# Designing a Minibinder Against a Heme NO-Binding Domain Protein

Our target is a bacterial heme NO-binding domain-containing protein.

Target sequence: MKGLIFNLLEEFLTARCGEKEYELILADCQLITAEPSLMVGPGSYPDQDFTAIVASAANRLSLSPGELLREVGRALIPLLASRYPQFFSPSKHPREFFSTLNFIHHLEVKKLYKDAELPRFHCENKTDGSLLVSYLSSRGLCHLFSGLIDGVADHYQTPLSQRQLACLGDGQPECLFEISFDDSA

Starting binder sequence: QNYFDLKSEEDKKDFLEFAMENIKENRKNGFSKKTLKATFKAGMKIYKFFFGEDELLEEAEKRFEKWLKEQ

The predicted pose of the binder on its target:
Amino acid sequence: MKGLIFNLLEEFLTARCGEKEYELILADCQLITAEPSLMVGPGSYPDQDFTAIVASAANRLSLSPGELLREVGRALIPLLASRYPQFFSPSKHPREFFSTLNFIHHLEVKKLYKDAELPRFHCENKTDGSLLVSYLSSRGLCHLFSGLIDGVADHYQTPLSQRQLACLGDGQPECLFEISFDDSA
Amino acid sequence: QNYFDLKSEEDKKDFLEFAMENIKENRKNGFSKKTLKATFKAGMKIYKFFFGEDELLEEAEKRFEKWLKEQ
Repeated sequence: MKGLIFNLLEEFLTARCGEKEYELILADCQLITAEPSLMVGPGSYPDQDFTAIVASAANRLSLSPGELLREVGRALIPLLASRYPQFFSPSKHPREFFSTLNFIHHLEVKKLYKDAELPRFHCENKTDGSLLVSYLSSRGLCHLFSGLIDGVADHYQTPLSQRQLACLGDGQPECLFEISFDDSA
Repeated sequence: QNYFDLKSEEDKKDFLEFAMENIKENRKNGFSKKTLKATFKAGMKIYKFFFGEDELLEEAEKRFEKWLKEQ
């Protein structure tokens, strides 16, 4: 997992519960990374360290890990929009954003992270006006992606509802969501 | 200003190649022609935003339409 995501998690937790509580969250973890405070954005760190920090934080906040992951994902969007406004400015609506996501990733993330392996997103517009979005990643963090969907709605000021559909079992983690928009004028 | 210093011609061709590869992969995965067309249009909107309209874009749109008819 990229150090950027760990840096944003630290920023979120510090804002949510304070610096002292964040330090206690880390102290309760057995991390593979020896000096987690020295994580750099371009660096790559074990996924197990991310899940350990989330589990410790969820326990201290009396949340399930899934509930916390969803809060983290929602908060990541304004943080990313502040740092990388060009990821969001080509779109005016969540439907457009999700439809363009692979293309934006190809241009922007590849430029920033020369050898980055990019997650694959797929979008399909259904006849009833809902959007099917799948997230194909080796990390399998569906609750984090669910939170990202909420944050995108917040960013574009466009209410939506979502539900996670059954995962496809082809040996790769896949998260499939059905998104409905209130498109009434 | 221009936050990313994109190499003009090489970056354009790389993006357009990626767009077609992405569409072909989606077709293999069973996506409808309507969805492929919408996805390609989204990609070309991103192209226009970063590179503007040019002959490479027009050629890519013609290639996509020809390919889609063959599907």

Nothing you are about to hear has been checked at the bench: the structures and the effects on binding are all computed predictions.

## Trial 1: Asp14Phe

Asp14 sat on the binder's first helix, where it hydrogen-bonded to the target's His106 and formed a salt bridge with the target's Lys110. The replacement put a phenylalanine there. The sequence containing Asp14Phe was predicted to bind the target far more loosely, so the starting design stayed in place. The model could not settle on a reliable pose, so Phe14 has no contacts we can read. A likely reason is that phenylalanine has no charge to offer Lys110.

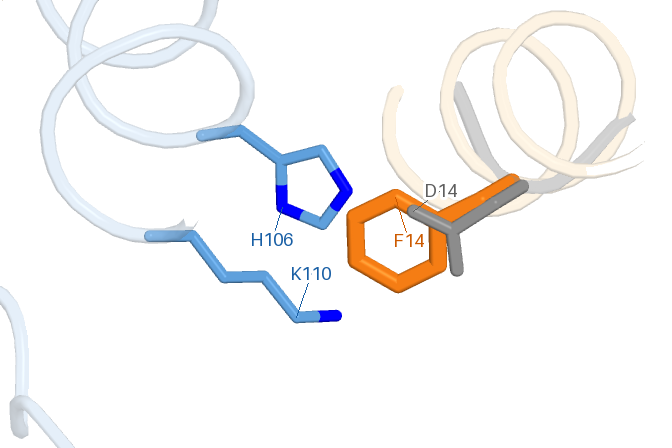
Asp14Phe laid onto the earlier design's pose, with the old side chain in gray, the new one in orange and the target's His106 and Lys110 in blue. Here and below, any dashes link polar atoms that lie close in one sampled model; only those that persist from model to model count as bonds in the text.

## Trial 2: Phe31Tyr

Phe31 lay in the loop between the binder's helices, against the target's His122. The replacement kept the ring and added a hydroxyl. The target was predicted to associate more readily with the Phe31Tyr variant, which became the working design. Tyr31 still rested on His122, and the binder's Phe49 picked up contact with the target's Ser89. The hydroxyl may suit this rather polar patch, but no new hydrogen bond appeared, so the contacts only partly explain the gain.

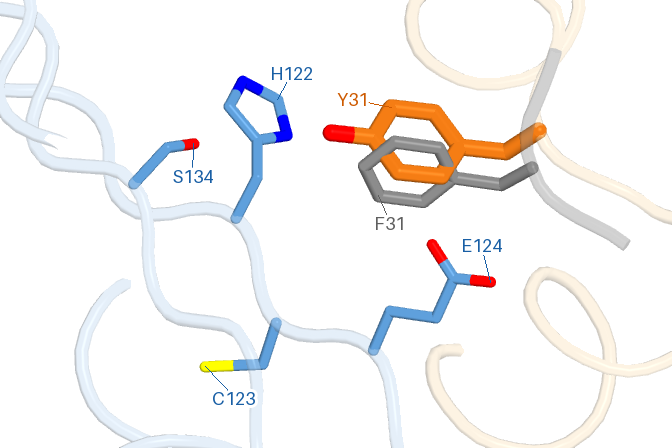
Phe31Tyr in close-up, with the target's His122, Cys123, Glu124 and Ser134.

## Trial 3: Ile46Met/Phe49Ser

Both residues sat on the binder's second helix. Ile46 nestled among the target's Pro90, Thr100, Phe103 and Ile104, while Phe49 covered Ser89 and Pro90. Judged against the working design, Ile46Met/Phe49Ser was predicted to confer diminished binding, and it was dropped. Met46 reached Phe87 and Leu107 but lost Phe103. Ser49 hydrogen-bonded to Gln86 through both its backbone and its side chain, yet left Ser89 and Pro90. Perhaps those polar contacts did not repay the lost aromatic surface, though the pair cannot be separated.

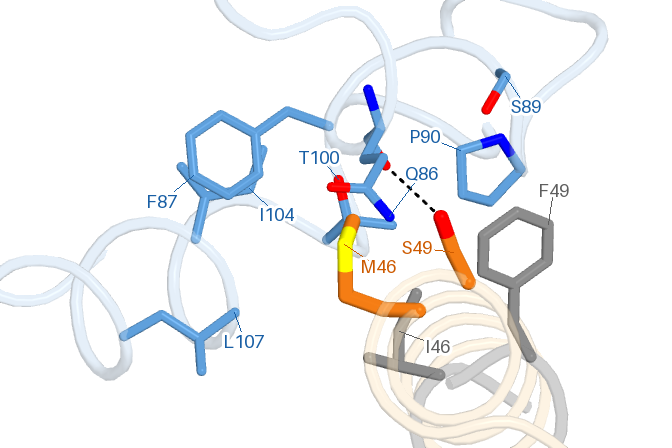
Ile46Met/Phe49Ser in close-up, with target residues including Gln86, Pro90, Thr100 and Ile104.

## Trial 4: Ala42Asn/Gly43Met

Still on the second helix, Ala42 touched the target's Ser99, and Gly43 just grazed the target's Phe103. Both are tiny residues, and both replacements were bulkier. The binder bearing Ala42Asn/Gly43Met was predicted to stick to the target far worse than the working design, which therefore stood. No trustworthy pose emerged, so the new contacts are unknown. Crowding against the target is a plausible cause, but either residue could be responsible.

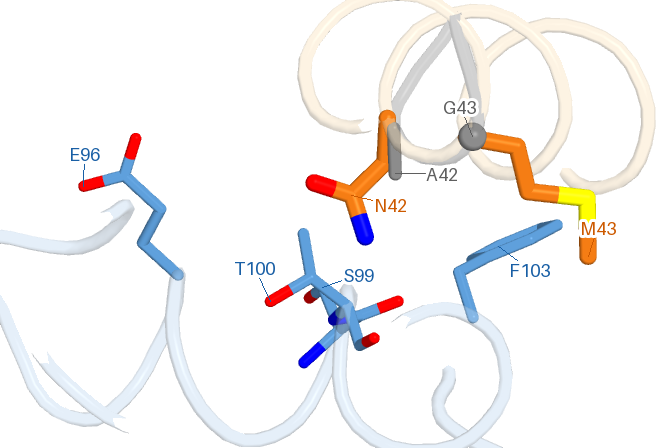
Ala42Asn/Gly43Met laid onto the earlier design's pose, with the target's Glu96, Ser99, Thr100 and Phe103.

## Trial 5: Phe15Tyr/Phe49His

Phe15, on the first helix, packed against the target's Phe103 and Leu107. Phe49 again covered Ser89 and Pro90. The Phe15Tyr/Phe49His variant was predicted to show weaker binding than the working design, and it was not kept. Tyr15 held both of the old contacts, whereas His49 kept Pro90 and lost Ser89. Tyr31 also gained the target's Glu124. The smaller, more polar histidine may have covered the surface less well, but this trial alone cannot assign the blame.

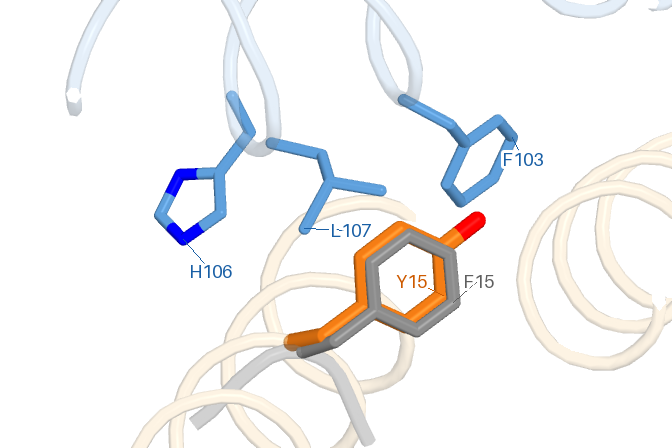
Phe15Tyr in close-up, with the target's Phe103, His106 and Leu107.

## Trial 6: Leu6Trp/Asp14Trp

Leu6, in the loop before the first helix, rested on the target's Leu107. Asp14 hydrogen-bonded to His106 and lay along Lys110. The sequence containing Leu6Trp/Asp14Trp was predicted to bind the target far more loosely, and the working design was unchanged. Once more there was no dependable pose to read. Losing the negative charge beside Lys110 could account for much of this, as it could for Asp14Phe on its own. The share due to Trp6 is unknown.

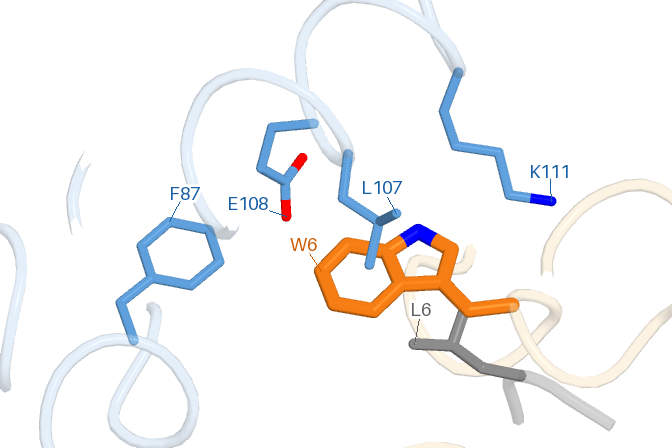
Leu6Trp in close-up, with the target's Phe87, Leu107, Glu108 and Lys111.

## Trial 7: Asn26Met/Ile46Met

Asn26, on the first helix, only brushed the target's His122. Ile46 still had its pocket of Pro90, Thr100, Phe103 and Ile104. The target was predicted to associate less readily with the Asn26Met/Ile46Met variant, so it was set aside. Met26 made only glancing contact with His122 and Cys123, and Met46 gave up Pro90. Elsewhere, Asn22 gained a hydrogen bond to Asn102 and Phe50 gained Phe87, while Thr39 lost Phe103 and Phe51 lost Leu107. With contacts traded both ways, the model gives no clear reason.

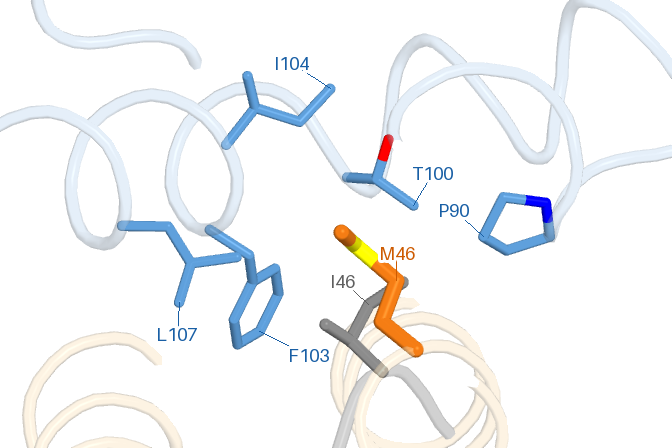
Ile46Met in close-up, with the target's Pro90, Thr100, Phe103, Ile104 and Leu107.

## Trial 8: Phe4Trp/Phe18Asn

Phe4, near the start of the chain, sat on the target's Gln86, and its backbone hydrogen-bonded to Lys111. Phe18, on the first helix, was packed among Asn102, Phe103 and His106. Judged against the working design, Phe4Trp/Phe18Asn was predicted to confer greatly diminished binding, and it went no further. Trp4 held no lasting contact with the target. Asn18 hydrogen-bonded to His106 but lost Asn102 and Phe103. A small polar side chain probably cannot fill the space of a phenylalanine, though both positions changed at once.

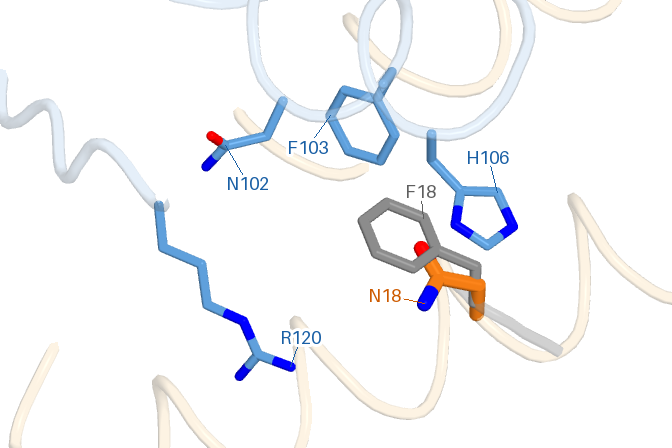
Phe18Asn in close-up, with the target's Asn102, Phe103, His106 and Arg120.

## Trial 9: Phe15Leu/Phe50Glu

Phe15 packed against Phe103 and Leu107, and Phe50, on the second helix, against Pro90 and Leu107. The binder bearing Phe15Leu/Phe50Glu was predicted to stick to the target worse than the working design, which was retained. The whole pose shifted. Leu15 kept only Phe103. Glu50 gained a salt bridge with the target's Lys111 but lost Pro90, and Phe51 came away from Leu107. The new charge pair seemingly did not make up for the lost hydrophobic contact.

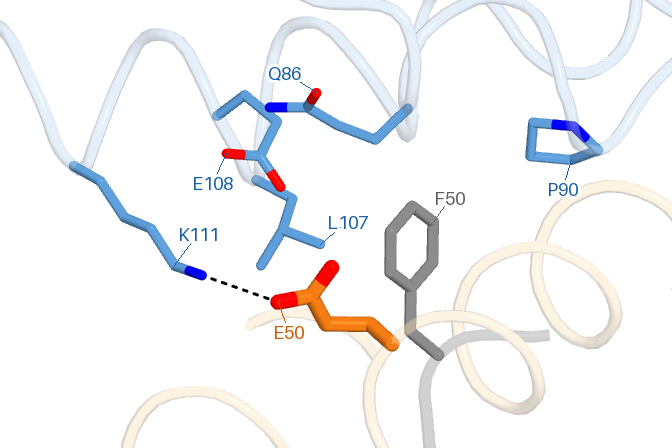
Phe50Glu in close-up, with target residues including Pro90, Leu107 and Lys111.

## Trial 10: Phe4Leu/Ile46His

Phe4 had its contact with Gln86 and its backbone hydrogen bond to Lys111, and Ile46 its four-residue pocket. The Phe4Leu/Ile46His variant was predicted to show far weaker binding than the working design, which stayed. Leu4 lost its hold on the target, as Trp4 had. His46 kept Pro90 and Ile104 but lost Thr100 and Phe103. A more polar ring may be a poor match for that largely greasy pocket, although the change at position 4 clouds the verdict.

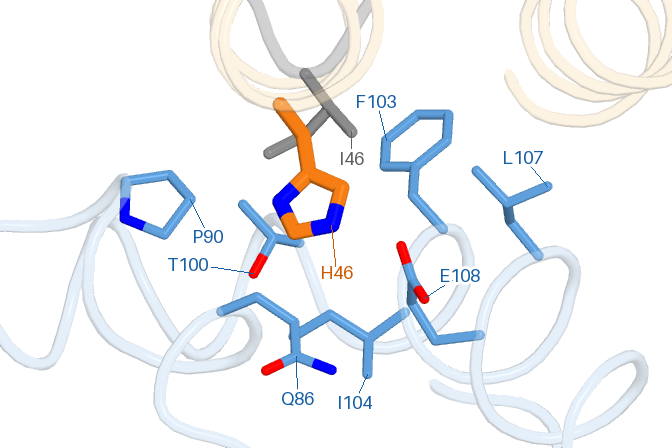
Ile46His in close-up, with target residues including Pro90, Thr100, Phe103 and Ile104.

## Trial 11: Glu25Gln

Glu25, on the first helix, formed a salt bridge with the target's Arg120. Glutamine is nearly the same size but neutral. The sequence containing Glu25Gln was predicted to bind the target more loosely, so glutamate remained. Gln25 merely skimmed Arg120. With only one residue altered, the lost charge is the natural explanation.

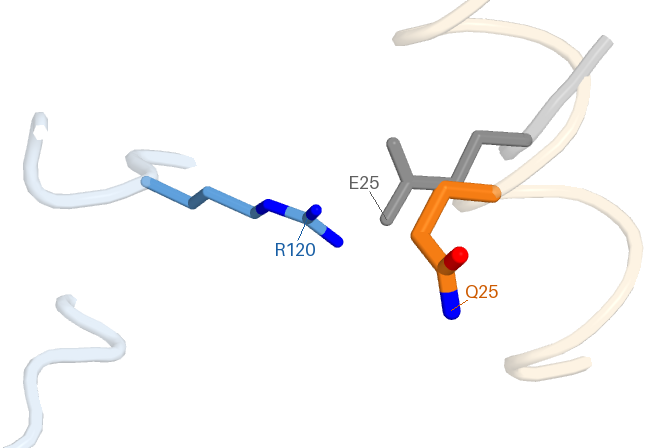
Glu25Gln in close-up, with the target's Arg120.

## Trial 12: Thr39Ile/Gly43Val

On the second helix, Thr39 touched the target's Phe103, and Gly43 grazed the same residue. The target was predicted to associate less readily with the Thr39Ile/Gly43Val variant, and the working design held. The pose moved: Ile39 now met Glu96 and Ser99, and Val43 packed against Phe103. Meanwhile the salt bridges from Glu25 to Arg120 and from Lys45 to Glu96 both disappeared. Losing two charge pairs probably outweighed the added greasy contact.

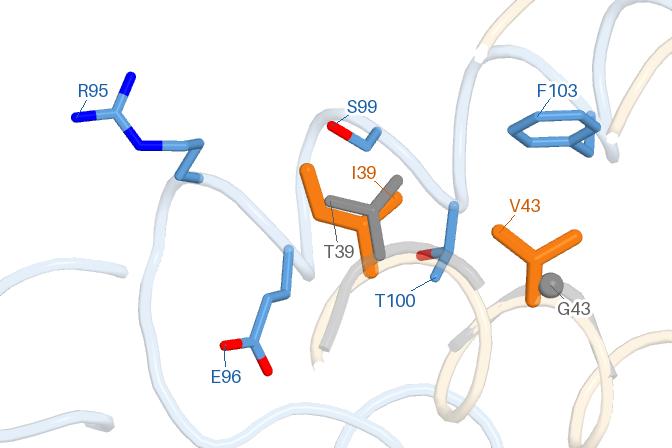
Thr39Ile/Gly43Val, with the old binder laid onto the new pose and target residues including Glu96, Ser99 and Phe103.

## Trial 13: Asn22Glu/Lys34Asp

Asn22, on the first helix, lightly touched Asn102 and Phe103. Lys34, on the second helix, had no stable contact with the target. Judged against the working design, Asn22Glu/Lys34Asp was predicted to confer improved binding, and it became the new working design. Glu22 hydrogen-bonded to Asn102 and formed a salt bridge with Arg120, while Asp34 still touched nothing steadily. Phe50 also gained Ile104. The new negative charge facing Arg120 is the likeliest contributor, but the two replacements were never tested apart.

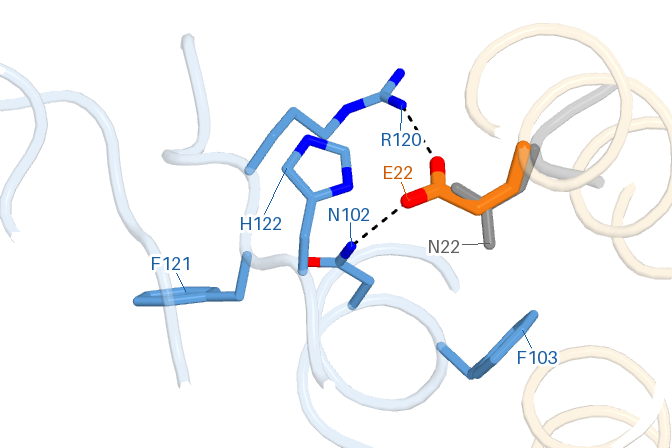
Asn22Glu in close-up, with target residues including Asn102, Phe103 and Arg120.

## Trial 14: Phe18Met/Lys45Arg

Phe18 had Asn102, Phe103 and His106 around it, and Lys45, on the second helix, paired with the target's Glu96. The binder bearing Phe18Met/Lys45Arg was predicted to stick to the target worse than the working design, so neither replacement was carried on. Met18 lost Asn102. Arg45 hydrogen-bonded through its side chain to the backbone of Pro90 and lay against Glu96, but the salt bridge was gone. Methionine, lacking an aromatic ring, may fill the site less well, though Arg45 may share the cost.

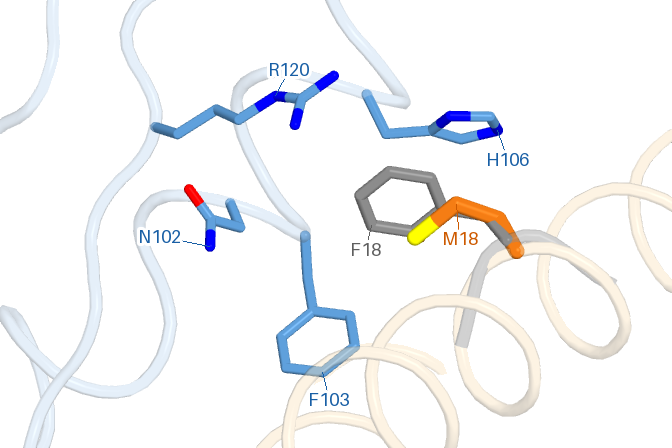
Phe18Met in close-up, with the target's Asn102, Phe103, His106 and Arg120.

## Trial 15: Phe15Tyr/Thr35Ser

Phe15 again packed against Phe103 and Leu107. Thr35, on the second helix, skimmed Cys123 and Glu124. The Phe15Tyr/Thr35Ser variant was predicted to show stronger binding than the working design, and it took over that role. Tyr15 kept both contacts. Ser35 hydrogen-bonded to Glu124 and, through its side chain, to the backbone of Asn125. Neighboring Ser32 also hydrogen-bonded to Glu124, while Phe50 lost Pro90 and Ile104. Serine's smaller size may have allowed a closer approach, but the pair was not separated.

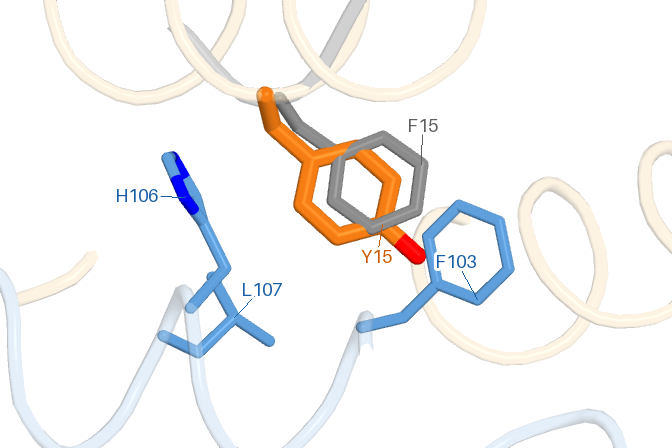
Phe15Tyr in close-up, with the target's Phe103, His106 and Leu107.

## The final design

The best design was the one from this last trial, carrying Phe15Tyr, Asn22Glu, Phe31Tyr, Lys34Asp and Thr35Ser. It was predicted to bind far better than the starting design.

Final binder sequence: QNYFDLKSEEDKKDYLEFAMEEIKENRKNGYSKDSLKATFKAGMKIYKFFFGEDELLEEAEKRFEKWLKEQ

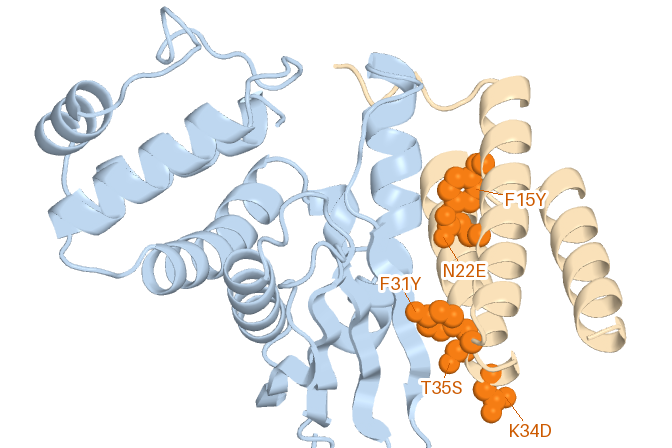
The whole final complex, with the target in pale blue, the binder in pale orange and the side chains that differ from the start as orange spheres.

## What this target wants from a binder

The predictions favor a greasy core flanked by well-placed charges. At the core, the target's Pro90, Phe103, Ile104 and Leu107 call for hydrophobic side chains. Position 46 favored isoleucine over methionine or histidine, and position 18 favored phenylalanine over asparagine or methionine, though every one of those trials changed a second residue too. Position 15 appears to accept phenylalanine or tyrosine. Position 49 seems best left as phenylalanine, again on the evidence of paired changes only.

Around that core, the predictions favor negative charge at position 14 for Lys110 and at position 25 for Arg120, both supported by single replacements. Glutamate at 22 probably helps with Arg120 as well, and lysine at 45 appears to suit Glu96. Near His122 and Glu124, tyrosine at 31 was favored on its own, and serine at 35 as part of a pair.

What to avoid, on these predictions, is an uncharged aromatic at 14, a neutral stand-in at 25 and, more tentatively, bulk at 42 and 43 or any change to Phe4.